# Exploring a nanobody interface with a YlxR domain protein

The target was a YlxR domain-containing protein from Micrococcales, possibly represented here by a single domain. The binder was a nanobody (VHH) of 117 residues.

Target sequence: MDGGDLRAGPVRTCVGCRRRDSQHLLVRVVRSSASSSRLQVDVRHHLPGRGAWLHPEPQCLHRALSRRAFDRAFRAPVDATDVESWIAQHVPGQHQARDDRQPESGSEH

Starting nanobody: QVQLQESGGGLVQPGGSLRLSCAASGSVSSIGPMGWYRQAPGKQRELVAAINLVGLTYYADSVKGRFTISRDNAKNTVYLQMNSLKPEDTAVYYCTARLPIRGKLYWGQGTQVTVSS

This is the structural model for those sequences.
Amino acid sequence: MDGGDLRAGPVRTCVGCRRRDSQHLLVRVVRSSASSSRLQVDVRHHLPGRGAWLHPEPQCLHRALSRRAFDRAFRAPVDATDVESWIAQHVPGQHQARDDRQPESGSEH
Amino acid sequence: QVQLQESGGGLVQPGGSLRLSCAASGSVSSIGPMGWYRQAPGKQRELVAAINLVGLTYYADSVKGRFTISRDNAKNTVYLQMNSLKPEDTAVYYCTARLPIRGKLYWGQGTQVTVSS
Repeated sequence: MDGGDLRAGPVRTCVGCRRRDSQHLLVRVVRSSASSSRLQVDVRHHLPGRGAWLHPEPQCLHRALSRRAFDRAFRAPVDATDVESWIAQHVPGQHQARDDRQPESGSEH
Repeated sequence: QVQLQESGGGLVQPGGSLRLSCAASGSVSSIGPMGWYRQAPGKQRELVAAINLVGLTYYADSVKGRFTISRDNAKNTVYLQMNSLKPEDTAVYYCTARLPIRGKLYWGQGTQVTVSS
């Protein structure tokens, strides 16, 4: 009964927090092209290829990066820089770590 | 700590329209998805519509095509435009908001919508 608040329809697991949630509360992350290691956000859930699911929330992105969850989901080293930029651009009013910090991998954890 | 303030409910004739608003205050920079539930007397609360931070929406089948959810992230406000209202839409409508990582869910006090001739 609980834990499903705002939940309806298909359920996916967020690779960041590892909790299940309704698909409409998540964004899909896919490769930019079949041969690319770069990832992109597929907000409308319609781009082809293997996908990983993520809450569009900075905390879930941070956890996914620290756990190398994208590398695991895509079975290869991948570059989440564009996903990081997308989240920063589309999540207004964040009060995470200061913006002047460089997004070096592993520097937070 | 988030407080939700609904407005826009009332009495309307069948076929009419109402626009509900819900403004969030307090620690609002951490709010994730927002949405609307409704509860008619003797019925279970049901999710009517939801919208995430990036604008992806969900609608219950009973309201698709008639209701539109939107949000203004700068104002931390969610809206429900209700068109072509029917008597079966009569209910108390509750605004909800959820903190990130499936965090705490906050509820408004509810606003009555009555569709009656």

The site spanned helices, strands and loops of the target. The nanobody's CDR1 and CDR2 initially lay around target Leu6, His24, Leu25, Pro56 and Trp86, while CDR3 reached Asp5, Asp21, Glu57 and Gln59. Numbering is sequential along each chain and follows no antibody scheme.

All structures and binding effects described here were computed, not observed in experiments. Each variant carried a mutation in the nanobody and was compared with the incumbent, the best design up to that point.

## P100S

Pro100 in the binder's CDR3 rested against target Glu57. Replacing it with serine sharply decreased predicted affinity, and the starting design was kept. No reliable bound arrangement emerged, so the new contacts were unknown. Proline restricts the backbone, and this design may have depended on that stiffness.

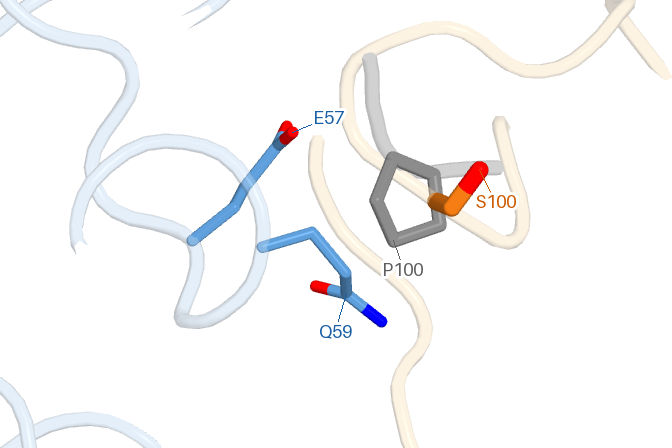
P100S near target Glu57 and Gln59, overlaid on the earlier pose, with the old side chain gray, the new one orange and target residues blue. Only one of the repeated predictions is pictured each time, with dashes for its possible hydrogen bonds; the text follows the consensus of the predictions, so the two can differ.

## L105N

Binder Leu105, also in CDR3, lay against target Asp5. With asparagine there, predicted binding was improved, and this variant became the incumbent.

Asn105 hydrogen-bonded to the backbone of target Gly4. Elsewhere, binder Asn52 gained a hydrogen bond to the Leu25 backbone and binder Leu53 met Glu57, while framework Tyr37 lost hold of target Leu6. The benefit may have come from this wider resettling as much as from the new side chain.

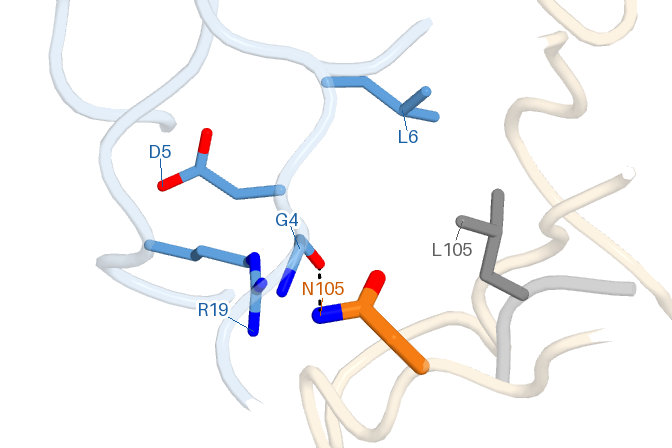
L105N beside target Gly4, Asp5, Leu6 and Arg19.

## N52V

Valine replaced Asn52 in CDR2, which touched target Leu25 and hydrogen-bonded to its backbone. Predicted affinity was far lower, and the asparagine stayed. Val52 contacted target Leu25 and Pro56, but the pose shifted. A hydrocarbon side chain cannot hydrogen-bond, so the mutation probably removed an anchor for the loop.

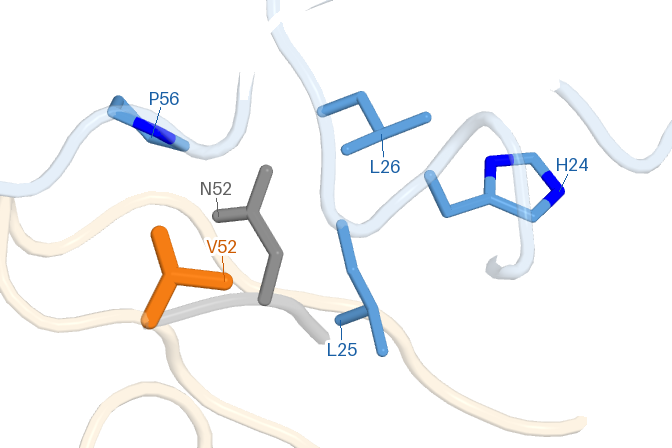
L-shaped marks aside, N52V is shown with target His24, Leu25, Leu26 and Pro56.

## L53A

The neighboring CDR2 residue, Leu53, leaned on target Glu57 and Val91. Trimming it to alanine was computed to be unfavorable, and the change was dropped. Ala53 only grazed target Pro56, His90 and Pro92. Its methyl group was probably too short to cover the nonpolar surface at Val91.

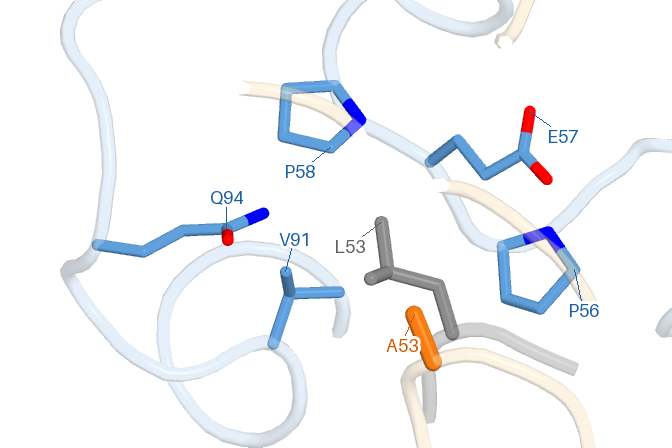
L53A among target Pro56, Glu57, Pro58, Val91 and Gln94.

## P33I

In CDR1, Pro33 contacted target Leu6 in the incumbent. Predicted affinity increased when it became isoleucine, and the mutation was carried forward alongside L105N.

Ile33 sat against target Leu25. Binder Tyr58 also reached Leu25, while Asn52 traded its nonpolar contact there for one with Pro56. A branched aliphatic side chain is a natural partner for leucine, so better burial of Leu25 was a plausible cause.

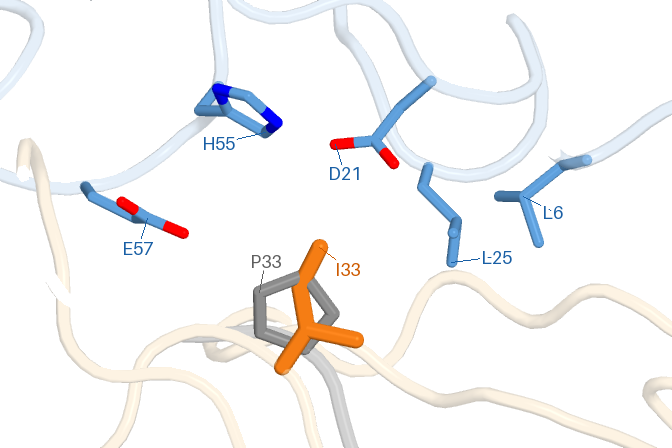
P33I with target Leu6, Asp21, Leu25, His55 and Glu57.

## N52T

Binder Asn52, now touching target Pro56 and still bonded to the Leu25 backbone, was changed to threonine. By the model, this variant was much less likely to bind, and it was discarded.

Thr52 touched Leu25 and Pro56 without making the hydrogen bond. Binder Tyr58 also lost Ala8, and Arg98 lost its bond to His55. Together with the valine result, this suggested that the position needed the reach and geometry of asparagine's amide, which a short hydroxyl side chain could not supply.

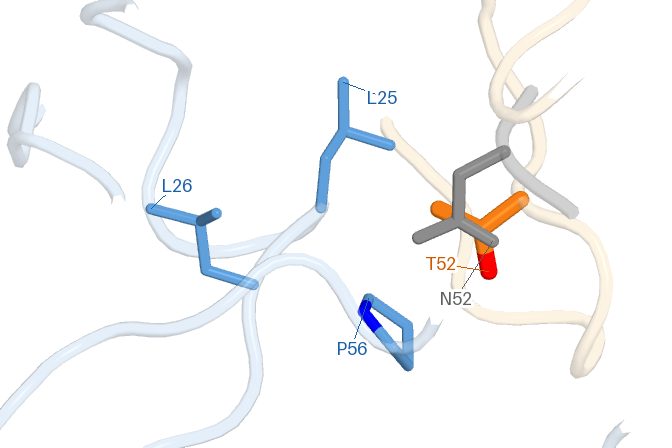
N52T next to target Leu25, Leu26 and Pro56.

## A50I

Ala50 in CDR2, another partner of target Leu25, was enlarged to isoleucine. Predicted binding was greatly reduced, so alanine remained. Ile50 still touched Leu25, but the pose moved, separating binder Asn52 from Pro56 and Tyr58 from Leu25. There was probably little spare room here, and the added bulk displaced the surrounding contacts.

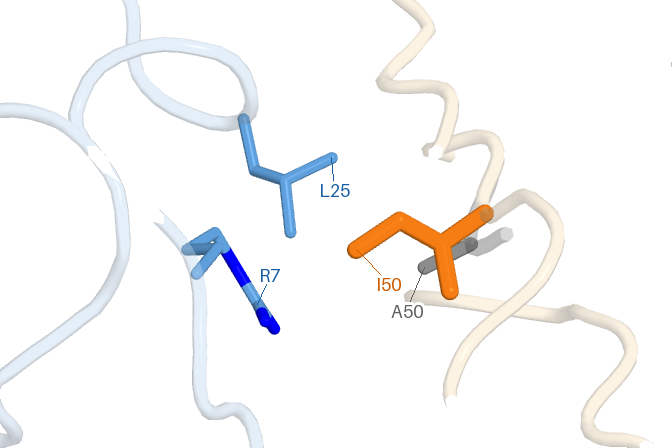
A50I with target Arg7 and Leu25.

## L53F

Phenylalanine was tried in place of binder Leu53, which lay against target Glu57 and Val91. Predicted affinity decreased steeply, and leucine was retained.

Phe53 kept both partners and added Pro58. Binder Ile33 and Tyr37 regained Leu6, and Tyr37 bonded to the Asp5 backbone, but binder Val54 lost Val91. These contacts did not readily explain so large a loss, though the rigid ring may have fitted poorly beside its neighbor.

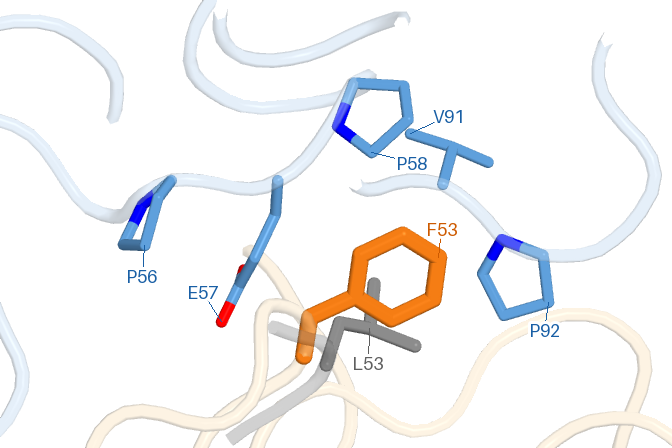
L53F among target Pro56, Glu57, Pro58, Val91 and Pro92.

## G103Q

Gly103 in CDR3 hydrogen-bonded through its backbone to target Arg19. Glutamine left predicted binding essentially unchanged and was not adopted. Gln103 merely brushed Cys17 and Arg19. Binder Pro100 exchanged Gln59 for His55, while the Asn52 contact with Pro56 and the Arg98 bond to His55 disappeared. Apparently none of the lost interactions was indispensable.

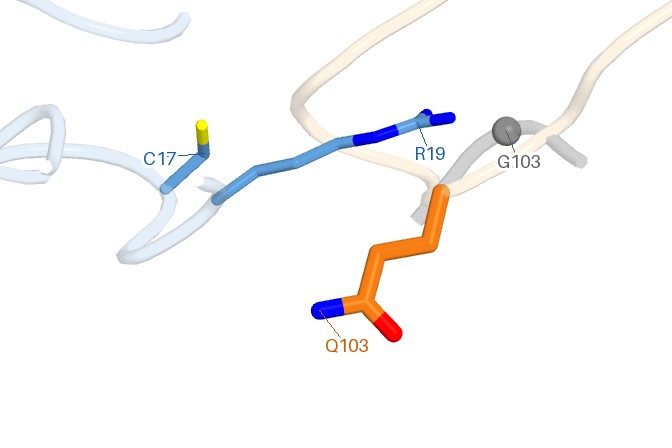
G103Q near target Cys17 and Arg19.

## I101L

Binder Ile101 in CDR3 nestled among target Cys17, Gln59, Cys60 and Arg63. With its isomer leucine, predicted affinity was about the same, and the incumbent stood. Leu101 reached the same residues, although binder Arg98 lost its bond to His55. This patch seemed indifferent to where a hydrophobic side chain branched.

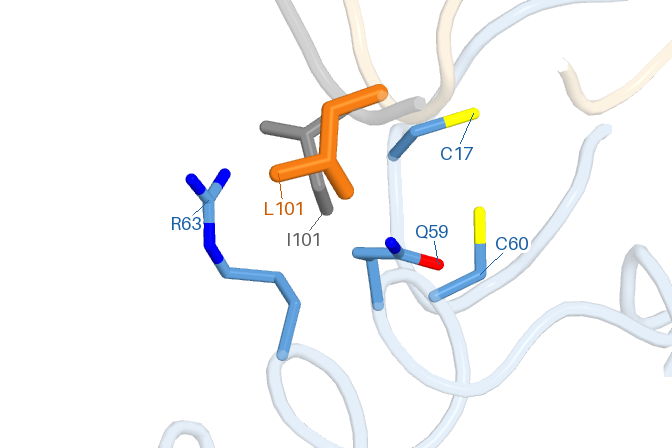
I101L against target Cys17, Gln59, Cys60 and Arg63.

## N105S

By this stage, binder Asn105 made only glancing contact with target Asp2. Changing it to serine was computed to be neutral, so asparagine stayed. Ser105 came just within reach of Arg19. The earlier bond to Gly4 had not persisted in the incumbent, which probably left little for this mutation to disturb.

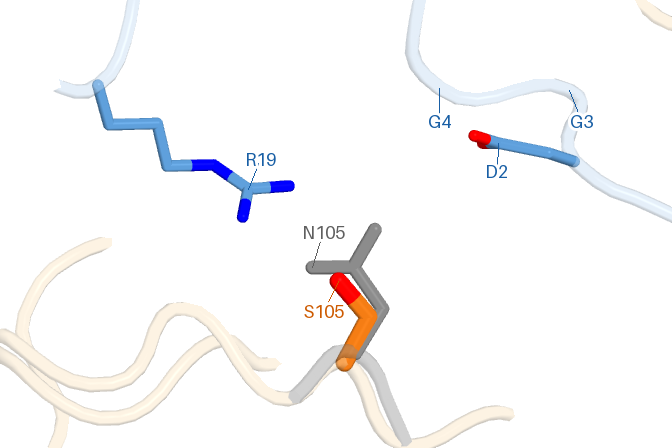
N105S with target Asp2, Gly3, Gly4 and Arg19.

## R98W

Tryptophan replaced Arg98 in CDR3, which formed a salt bridge with target Asp21 and a hydrogen bond to His55, while sitting near the similarly charged Arg19. The variant had much lower predicted affinity and was rejected.

Trp98 lay against Cys17, Arg19, His55 and Glu57. The pose shifted, and binder Ile101 lost Cys17, Cys60 and Arg63. The ring thus seemed to cost both a charge pair and a neighboring hydrophobic contact, outweighing any relief of repulsion from Arg19.

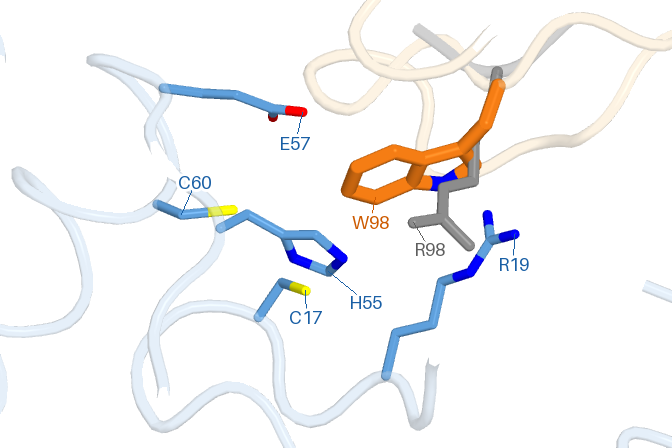
R98W with target Cys17, Arg19, His55, Glu57 and Cys60, the old binder overlaid on the new pose.

## T57V

Thr57 in CDR2 only skimmed target His24 and Leu25. Predicted binding was little changed by the similarly shaped valine, which was not kept. The pose moved, yet Val57 made the same faint contacts. The threonine hydroxyl therefore appeared to contribute little.

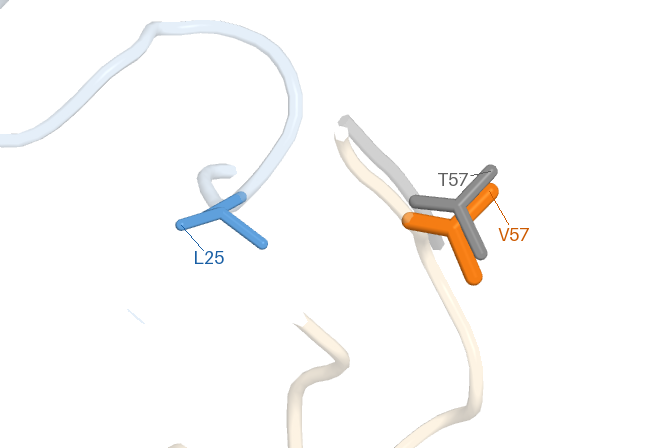
T57V near target Leu25.

## Y58D

Binder Tyr58 in CDR2 spread across target Ala8, His24 and Leu25. Aspartate in its place gave higher predicted affinity, and the new incumbent carried P33I/Y58D/L105N.

Asp58 gave up Ala8, stayed against His24 and Leu25, and gained a hydrogen bond to Ser22. The close approach of binder Arg98 to target Arg19 also vanished. A carboxylate is a good acceptor for a serine hydroxyl, and that bond, perhaps with the eased repulsion, likely outweighed the loss of the ring.

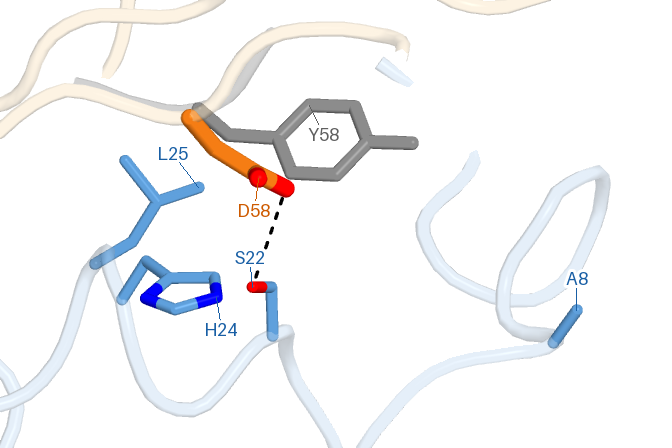
Y58D with target Ala8, Ser22, His24 and Leu25.

## P100S in the P33I/Y58D/L105N background

Binder Pro100, now contacting target Glu57 and Gln59, was again changed to serine. This time predicted affinity held roughly level, and proline stayed.

Ser100 made backbone hydrogen bonds to Arg19 and Glu57, formed further bonds to His55 and Glu57, and rested against His55. These may have offset the loss of rigidity. The accumulated mutations had possibly made the interface less dependent on proline, though none could be singled out. A mutation's effect can depend heavily on its background.

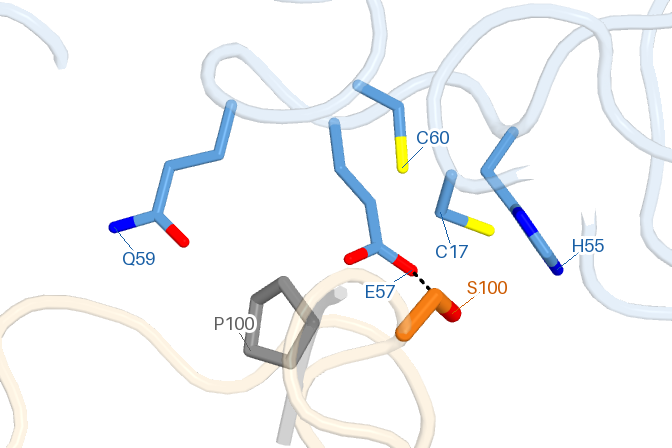
P100S with target Cys17, His55, Glu57, Gln59 and Cys60.

## L53V

Binder Leu53, still against target Glu57 and Val91, was shortened to valine. By the model, the variant was about as likely to bind, and it did not replace the incumbent. Val53 lost Glu57 but held Val91. Read alongside alanine and phenylalanine, this suggested that the position preferred a medium aliphatic side chain able to reach Val91 without crowding.

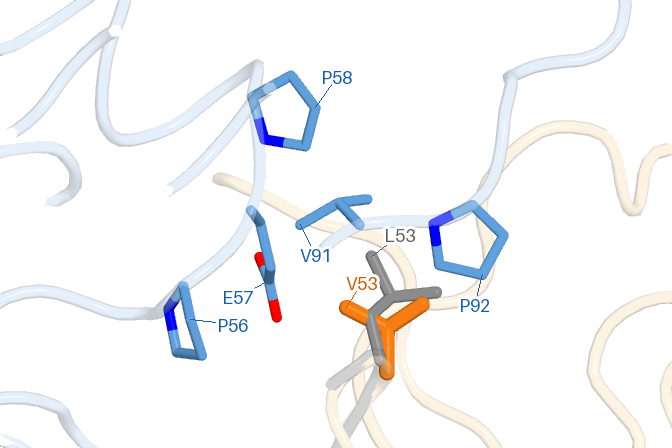
L53V among target Pro56, Glu57, Pro58, Val91 and Pro92.

## L56D

Leu56 in CDR2 lightly touched target His24, Leu25, Leu26, Val27 and Val43. Mutation to aspartate was computed to be strongly unfavorable and was set aside.

Asp56 only grazed His45. The pose shifted, and binder Ala50 lost Leu25 while Asp58 lost His24. Placing a charge beside a largely hydrophobic surface probably carried a desolvation cost, and repulsion from nearby Asp58 may have added to it. Faint contacts did not mean that a position was free to vary.

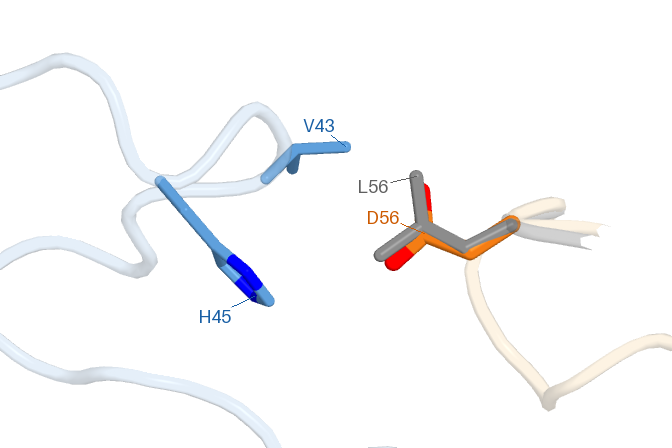
L56D with target Val43 and His45, the old binder overlaid on the new pose.

## N105L

Binder Asn105, at the fringe of target Asp2, was returned to the original leucine. Predicted binding was effectively unchanged, and asparagine was kept. Leu105 found no stable partner on the target. As serine had also been tolerated, the early advantage of asparagine seemed specific to the starting background.

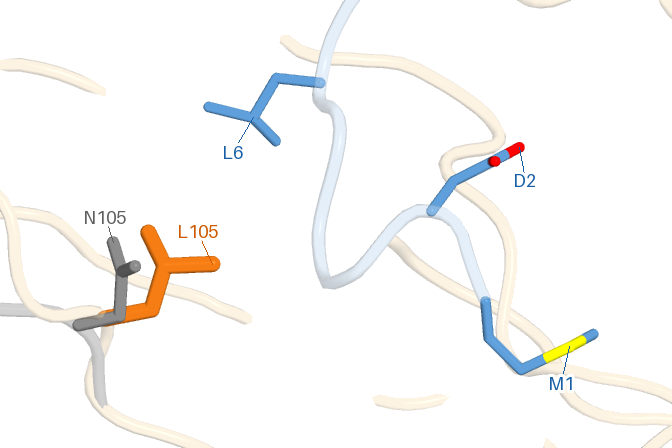
N105L near target Met1, Asp2 and Leu6.

## I101F

Phenylalanine replaced binder Ile101, which contacted target Cys17, Gln59, Cys60 and Arg63 and bonded through its backbone to Arg19. Predicted affinity showed no clear change, so isoleucine remained.

Phe101 covered the same patch, with its backbone bond now going to Glu57. Binder Gly103 gained a backbone bond to Arg19, but Arg98 and Arg102 drew close to target Arg19 and Arg63, respectively. The patch apparently accepted a ring, with any gain perhaps cancelled by these like charges.

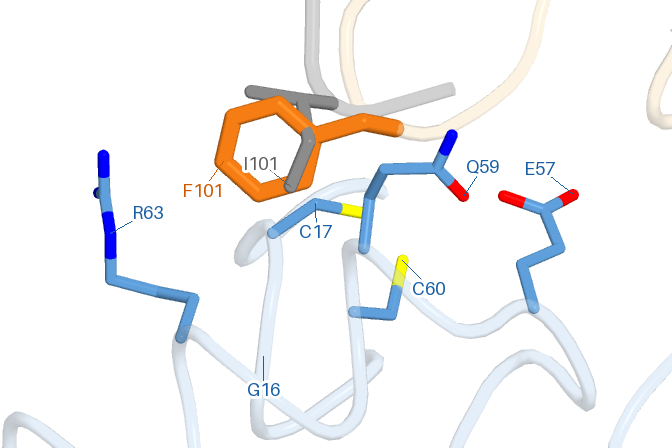
I101F with target Gly16, Cys17, Glu57, Gln59, Cys60 and Arg63.

## The final design

The best design was P33I/Y58D/L105N. Its predicted affinity was far higher than that of the starting nanobody, and its interface was modelled with confidence.

Final nanobody: QVQLQESGGGLVQPGGSLRLSCAASGSVSSIGIMGWYRQAPGKQRELVAAINLVGLTDYADSVKGRFTISRDNAKNTVYLQMNSLKPEDTAVYYCTARLPIRGKNYWGQGTQVTVSS

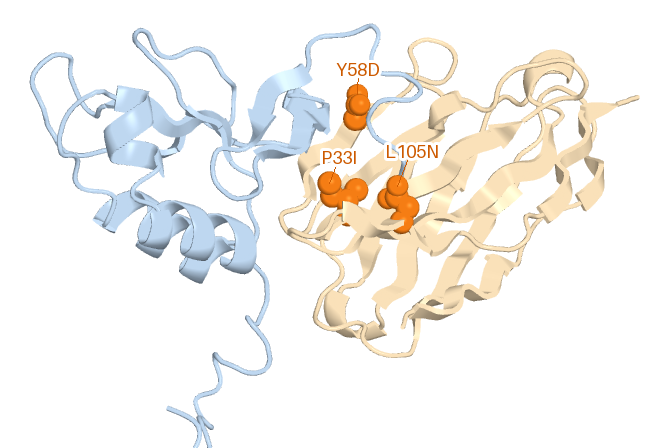
The whole final complex, with the target pale blue, the binder pale orange and the side chains that differ from the start as orange spheres.

## What the target wants from a binder

The predictions favored close packing around target Leu25, with isoleucine at binder position 33 and a small alanine at 50. Specific polar partners completed this region: Asn52 for the Leu25 backbone and Asp58 for Ser22. Position 53 suited leucine or valine against target Val91, and position 56 favored leucine over a negative charge. Binder Val54 against Pro56, Trp86 and His90, and framework Asn73 against Pro92, also contributed contacts but were never varied.

In CDR3, the predictions favored Arg98 paired with target Asp21, and a sizeable hydrophobic residue at 101 against Cys17, Gln59, Cys60 and Arg63. Proline was the safer choice at 100. Positions 57 and 103 tolerated the substitutions tried, as did 105 in the later designs.

The changes to avoid, by the model, were losing the amide at 52, adding bulk at 50, going as small as alanine or as large as phenylalanine at 53, placing aspartate at 56, and exchanging the positive charge at 98 for a bulky ring.